# Side-Chain Replacements in a Nanobody Against Kinesin Light Chain

The target, a kinesin light chain from Prymnesiophyceae or one domain of it: QLLQDKGDLTRAEALLGEALQGCRETLGDRDPKTLTSINNLSALLYAKGDLDGAEPLLREVVAGFRDTLGDGHPSTLSFIYGLASLLQEQGKLGEAIPLFREELEGCAARYGEEHKET

The starting nanobody: QVQLQESGGGLVQTGGSLRLSCKASGRTYRYNVMAWSRQAPGKQREFVASIDLDLGFTYYSGSVKGRFTVSRDNAKETVYLQMNDLKPEDSAVYYCAAARFVHDIFRPERVDYWGRGTQVTVSS

The site is a largely helical surface. The binder's CDR2 loop covers target Thr36 and Phe65, CDR1 reaches target Tyr111, and CDR3 lies across target Tyr46, Phe79 and Tyr81, with salt bridges to Glu89 and Glu103.

All structures and binding effects here are computed estimates, untested by experiment. Numbering is sequential along each chain, not by an antibody scheme. Replaced residues are always the binder's, and the residues they contact are the target's. Each mutant is made from the running best, initially the starting nanobody.

## Phe57→Thr/Tyr59→Thr/His103→Ser/Asp104→Asn

Phe57 rests on target Thr36 and Phe65, and His103 on Tyr46; Tyr59 and Asp104 hydrogen-bond to Asn39 and Tyr81, respectively. With these replacements, the binder is predicted to bind far worse. No reliable pose emerges, though shrinking three rings at once plausibly removes too much packing surface.

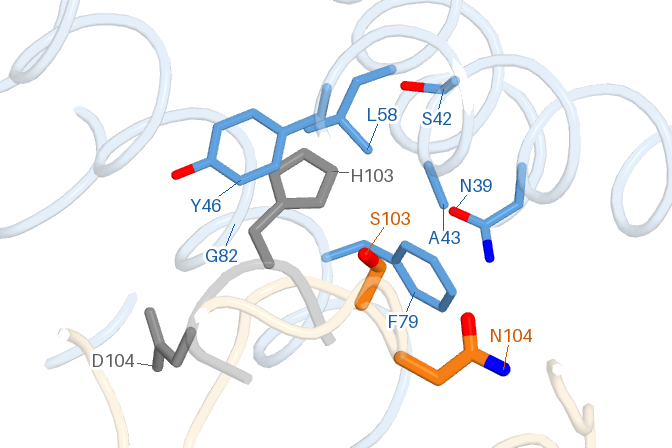
His103→Ser/Asp104→Asn is overlaid on the earlier pose near target Ser42, Tyr46 and Phe79, with old side chains gray, new ones orange and target residues blue. Throughout, dashed lines are the polar contacts of just the one model drawn; some don't hold up in repeat predictions, and the text doesn't count them.

## Phe57→Met/Phe101→Ala

Phe57 covers target Thr36 and Phe65, while Phe101 sits among Leu58, Phe79, Tyr81 and Gly82. The modeled interface stays about as strong, and the mutant is not retained. The pose shifts, leaving Met57 on Thr36 and Ala101 with little contact. A new hydrogen bond from binder His103 to target Ser42 may help offset the losses.

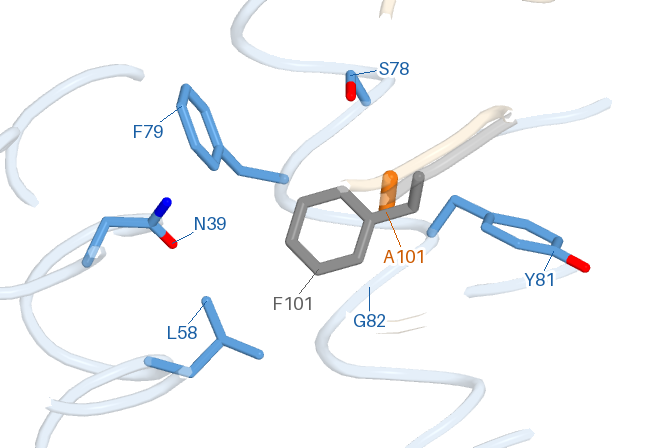
Phe101→Ala is shown with target Leu58, Phe79 and Tyr81.

## Asp104→Asn/Phe106→Leu

In CDR3, Asp104 hydrogen-bonds to target Tyr81, and Phe106 lies against Tyr46 and Ala47. This mutant loses predicted affinity. Asn104 only grazes Tyr81 and Leu106 moves to Ala43, so a looser hold on both tyrosines is the likely cost.

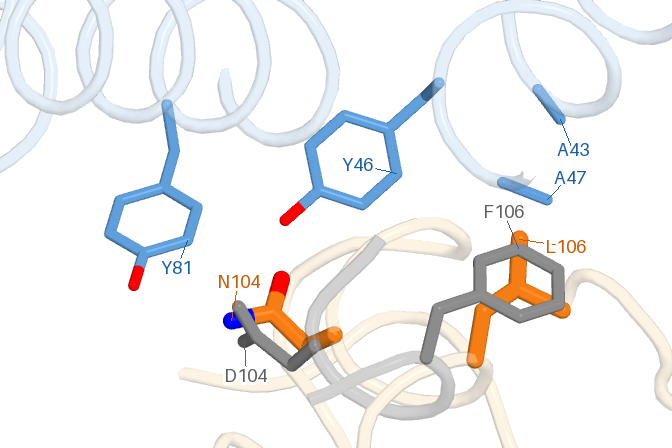
Asp104→Asn/Phe106→Leu is shown with target Ala43, Tyr46, Ala47 and Tyr81.

## Asp54→Glu/Phe57→Met

In CDR2, Asp54 hardly reaches target Ser75, and Phe57 covers Thr36 and Phe65. Computed affinity improves, and this mutant becomes the running best. Glu54 meets Pro74, and Met57 adds Asn39 and Phe79, although binder Tyr59 loses its hydrogen bond. Flexible chains may follow this surface better, but neither replacement is tested alone.

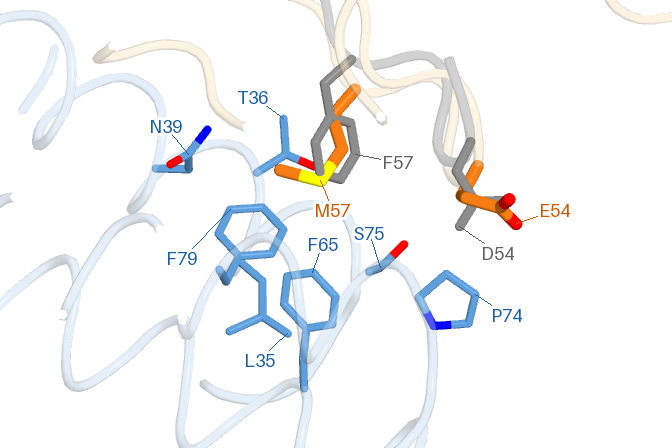
Asp54→Glu/Phe57→Met is shown with target Thr36, Phe65, Pro74 and Phe79.

## Val102→Met/Asp104→Asn

Val102 brushes target Ala43, while Asp104 bonds to Tyr81. If both are replaced, binding is expected to weaken. Neither new side chain makes firm contact, and binder Met57 loses target Asn39 and Phe79, which probably outweighs the contacts gained elsewhere.

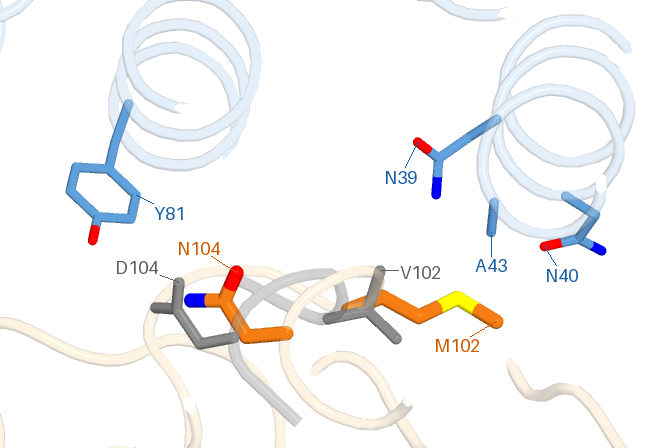
Val102→Met/Asp104→Asn is shown with target Asn39, Asn40, Ala43 and Tyr81.

## Tyr31→Leu/Asp104→Asn

Tyr31 in CDR1 has no stable partner; Asp104 holds target Tyr81. The modeled interface weakens. Leu31 remains unengaged, and in a shifted pose Asn104 bonds to Tyr46 instead. Binder Met57 again loses target Asn39 and Phe79, a possible cause.

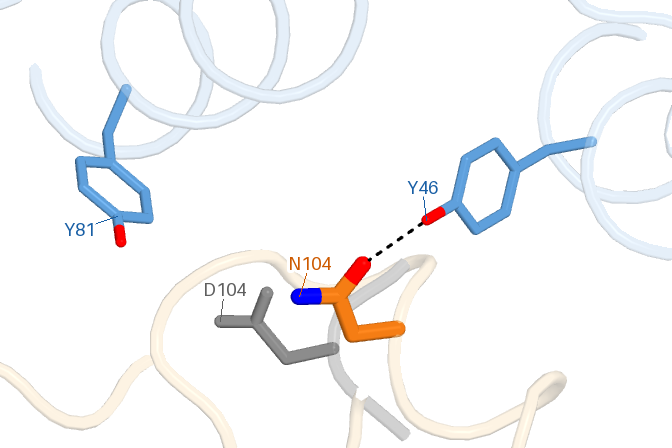
Asp104→Asn is shown with target Tyr46 and Tyr81.

## Thr58→Leu/Phe101→Met

Thr58 skims target Asn40, and Phe101 contacts target Leu58, Phe79, Tyr81 and Gly82. The mutant suffers a large loss of predicted affinity. The new leucine finds no partner, Met101 loses both aromatic neighbors, and binder Asp104 loses its bond to Tyr81. Since alanine at 101 was tolerated in an earlier pair, the missing ring alone seems an insufficient explanation.

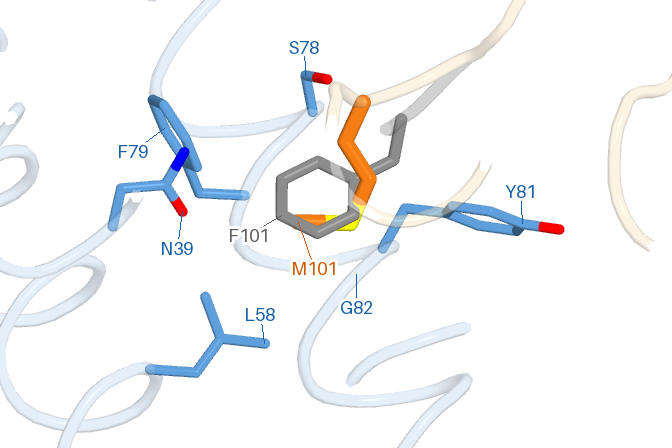
Phe101→Met is shown with target Leu58, Phe79, Tyr81 and Gly82.

## Phe101→Ala/Val102→Met/Asp104→Asn/Phe106→Leu

Phe101 occupies the patch around target Leu58 and Phe79, Val102 brushes Ala43, Asp104 bonds to Tyr81, and Phe106 spans Ala43, Tyr46 and Ala47. Estimated affinity improves on the running best, and all four replacements are carried forward.

Ala101 keeps Tyr81, Met102 takes over Phe79, and Leu106 retains Ala43 and Tyr46. Asn104 rests on Tyr81 and bonds to Ser85, while binder His103 gains target Ser42 and Ala43. A small residue at 101 may give the methionine room and let the loop repack. Each replacement has already appeared in a mutant that brought no gain, so the benefit seems to depend on context.

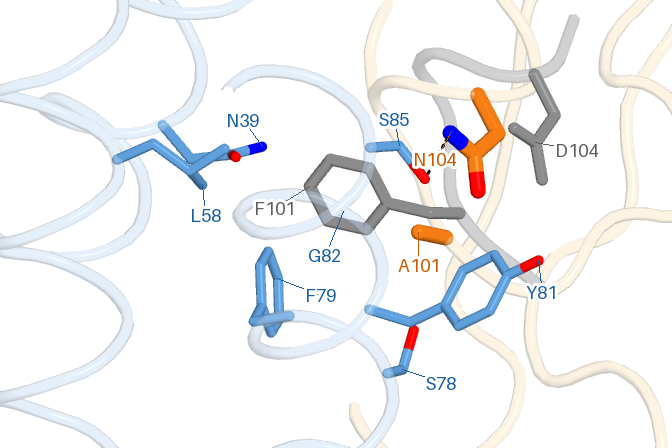
Phe101→Ala/Asp104→Asn is shown with target Phe79, Tyr81 and Ser85.

## Leu53→Val/Ile105→Val

Neither Leu53 in CDR2 nor Ile105 in CDR3 touches the target consistently. With both shortened, the binder is predicted to bind better and becomes the running best. The valines also stay off the target, but binder Arg30 gains target Cys107, and binder Asn32 gains Pro74 and a hydrogen bond to Ser75. The effect is presumably indirect, through loop shape.

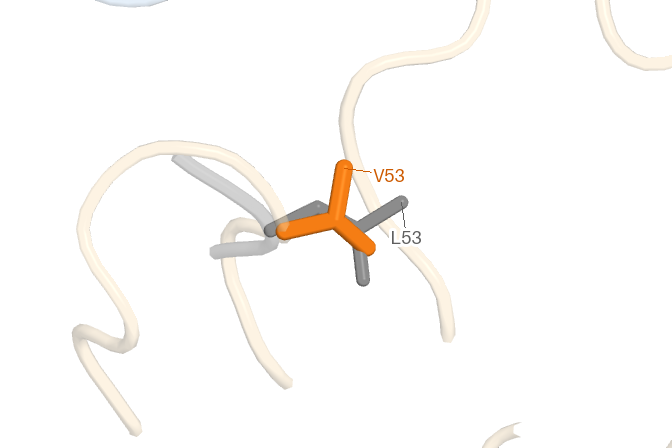
Leu53→Val is shown with no target residue near enough to draw.

## Tyr29→Ser/Ala101→Ser

Tyr29 leans on target Tyr111, and Ala101 on Tyr81. Modeled interface strength is about the same, and the running best stands. Ser29 meets Pro74 and bonds to target Arg110, while Ser101 bonds to the backbone of Ser78 and Gly82. Polar contacts apparently compensate for lost packing.

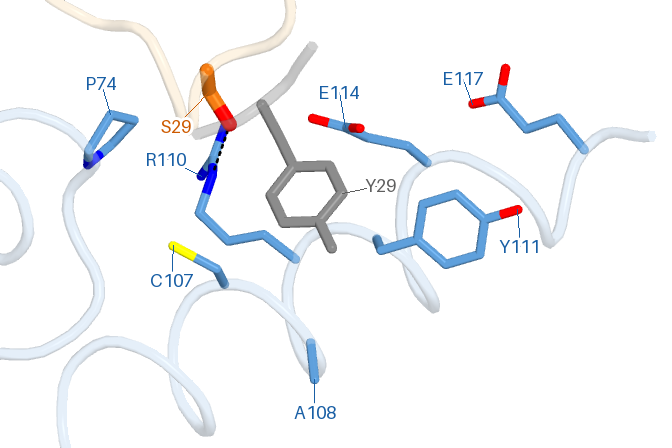
Tyr29→Ser is shown with target Pro74, Arg110 and Tyr111.

## Tyr29→Ser/Arg110→Lys

Tyr29 touches target Tyr111; binder Arg110 bonds to Ser85 and Gln88 and pairs with Glu89. The mutant roughly keeps its predicted affinity and is not adopted. Ser29 makes a backbone hydrogen bond with target Arg110. Lys110 trades Gln88 for Tyr46 but preserves the salt bridge, suggesting that either cation serves.

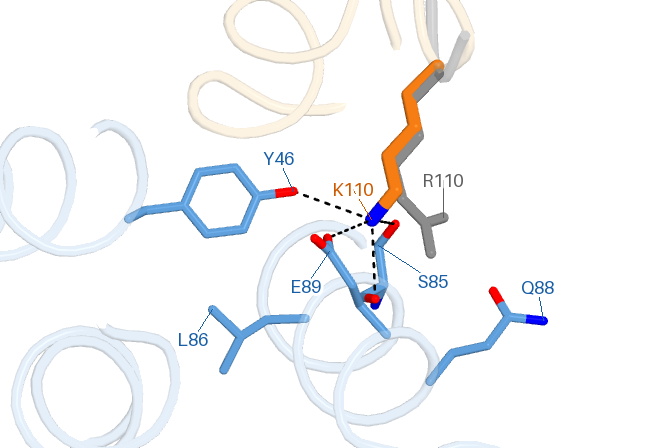
Arg110→Lys is shown with target Tyr46, Ser85, Gln88 and Glu89.

## Met102→Asn/Arg107→Tyr

Met102 lies against target Phe79, while Arg107 holds Tyr46 and pairs with Glu89. Computed affinity falls far below the running best. The pose shifts, with Asn102 against Phe79 and Gly82, and Tyr107 on Ala47. Losing a salt bridge and placing an amide on a nonpolar patch may both contribute.

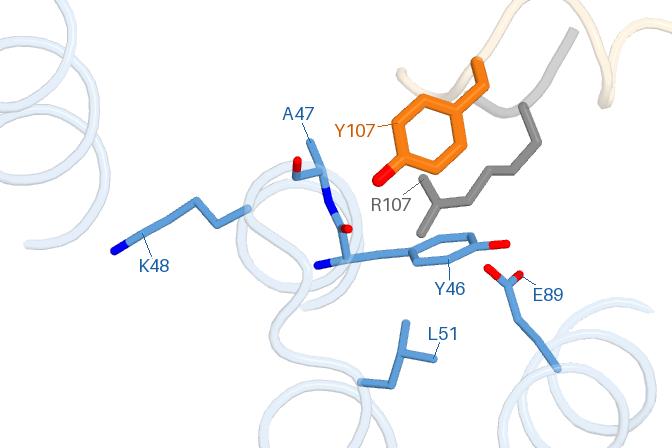
Arg107→Tyr is shown with target Tyr46, Ala47 and Glu89.

## Met57→Asn/Asn104→Ile

Met57 spans target Thr36, Asn39, Phe65 and Phe79; Asn104 touches Tyr81 and bonds to Ser85. With these replacements, much weaker binding is expected. Asn57 bonds to Thr36 but leaves both phenylalanines, and Ile104 keeps only Tyr81. Each position seems to receive a polarity unsuited to its surroundings.

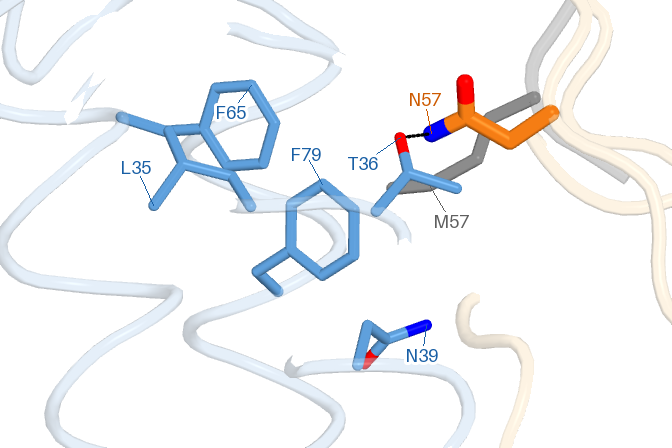
Met57→Asn is shown with target Thr36, Phe65 and Phe79.

## Arg30→Lys/Glu54→Leu/Arg100→Leu/Leu106→Lys

Arg30 pairs with target Glu103, Glu54 meets Pro74, Arg100 engages Ser78 and Tyr81, and Leu106 covers Ala43 and Tyr46. The modeled interface weakens greatly. The pose is too uncertain for contacts to explain why, although three of the replacements alter charge.

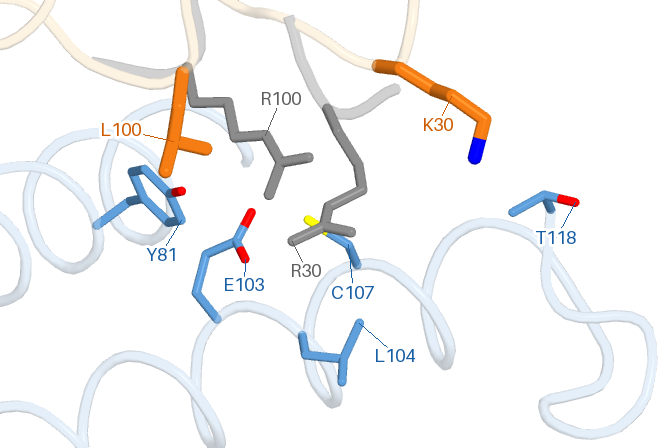
Arg30→Lys/Arg100→Leu is overlaid on the earlier pose near target Tyr81, Glu103 and Cys107.

## Glu54→Ser/Met57→Asn/Asn104→Val/Arg107→Leu

Glu54 touches target Pro74, Met57 reaches Phe65 and Phe79, Asn104 bonds to Ser85, and Arg107 pairs with Glu89. This mutant loses much predicted affinity. Ser54 and Val104 make only glancing contact, Asn57 retreats to Thr36, and Leu107 keeps Tyr46 without the salt bridge. The damage is probably spread across both loops.

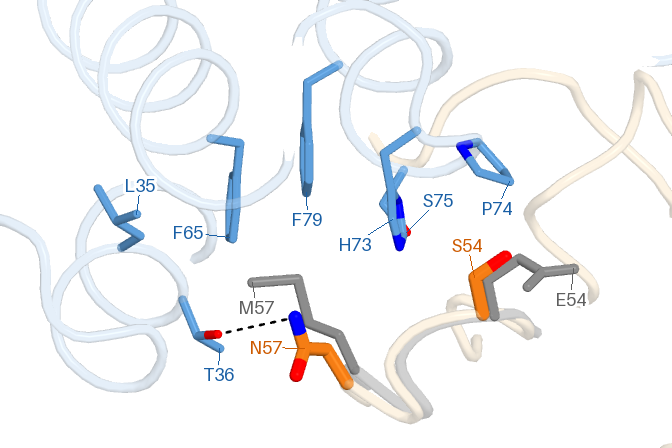
Glu54→Ser/Met57→Asn is shown with target Thr36, Phe65, Pro74 and Phe79.

## Tyr29→Ser/Asn104→Tyr

Tyr29 rests on target Tyr111, and Asn104 links Tyr81 and Ser85. Estimated affinity declines steeply from the running best. Ser29 has no lasting contact, while Tyr104 keeps both partners. Binder Tyr59 and Arg110 lose hydrogen bonds to the target backbone. Because Ser29 is tolerated in other mutants, bulk at 104 is the likelier cause.

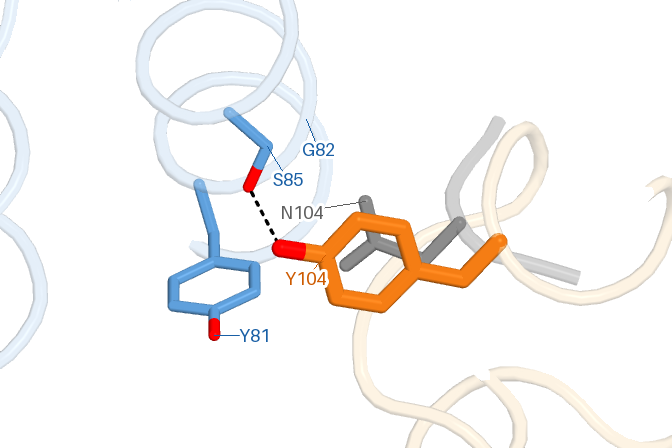
Asn104→Tyr is shown with target Tyr81, Gly82 and Ser85.

## Leu55→Gln/Met57→Tyr/Tyr59→Trp/Arg110→His

Leu55 and Met57 together cover target Phe65, Leu69 and Phe79, Tyr59 bonds to the Leu44 backbone, and binder Arg110 pairs with Glu89. If all four are replaced, predicted binding is far worse. Gln55 leaves Phe65 and bonds to His73, Tyr57 lies on Pro32 and Phe65, and Trp59 meets Asn39, Asn40 and Phe79. His110 scarcely reaches Glu89. Disturbed packing and the lost ion pair probably outweigh a new salt bridge from binder Glu54 to target Arg110.

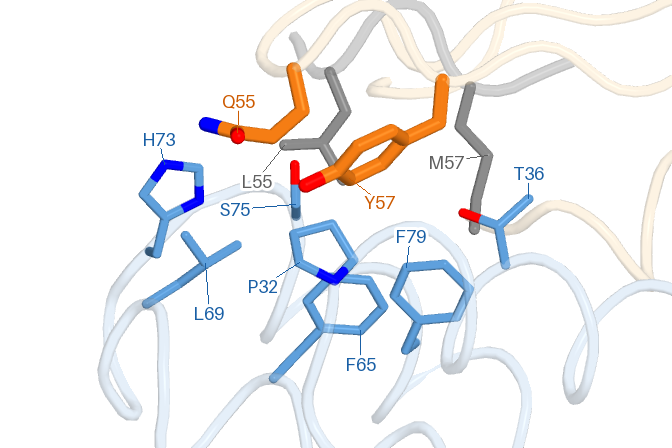
Leu55→Gln/Met57→Tyr is shown with target Pro32, Phe65, Leu69 and His73.

## What the target asks of a binder

The best design carries Leu53→Val/Asp54→Glu/Phe57→Met/Phe101→Ala/Val102→Met/Asp104→Asn/Ile105→Val/Phe106→Leu. It is predicted to bind far better than the starting nanobody, through a confidently modeled interface.

Its sequence: QVQLQESGGGLVQTGGSLRLSCKASGRTYRYNVMAWSRQAPGKQREFVASIDVELGMTYYSGSVKGRFTVSRDNAKETVYLQMNDLKPEDSAVYYCAAARAMHNVLRPERVDYWGRGTQVTVSS

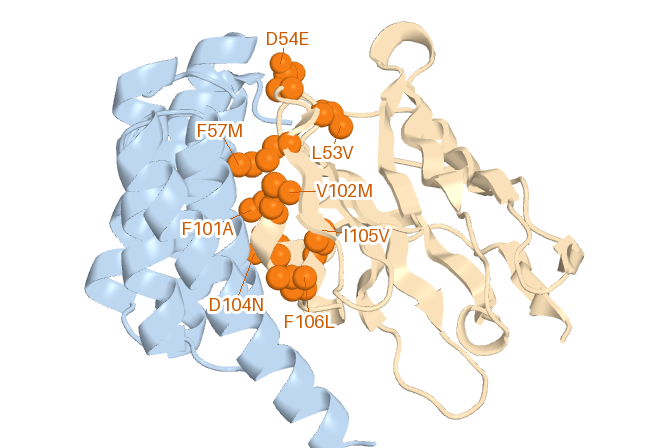
The final complex shows the target in pale blue and the binder in pale orange, with side chains that differ from the start as orange spheres.

The predictions favor flexible nonpolar side chains over target Phe65, Leu69 and Phe79, supplied by binder Leu55, Met57 and Met102. In CDR3 they favor Ala101, Met102, Asn104 and Leu106 as a set, with the compact amide at 104 bonding to target Ser85 and binder His103 to target Ser42. Valines at binder positions 53 and 105 appear to help indirectly.

Around this center, the favored design places cations against acids: binder Arg30 at target Glu103, and binder Arg107 and Arg110 at target Glu89, with lysine tolerated at 110. The predictions disfavor combinations that make binder position 57 or 102 polar, put a nonpolar or bulky residue at 104, or remove the charge at 107 or 110.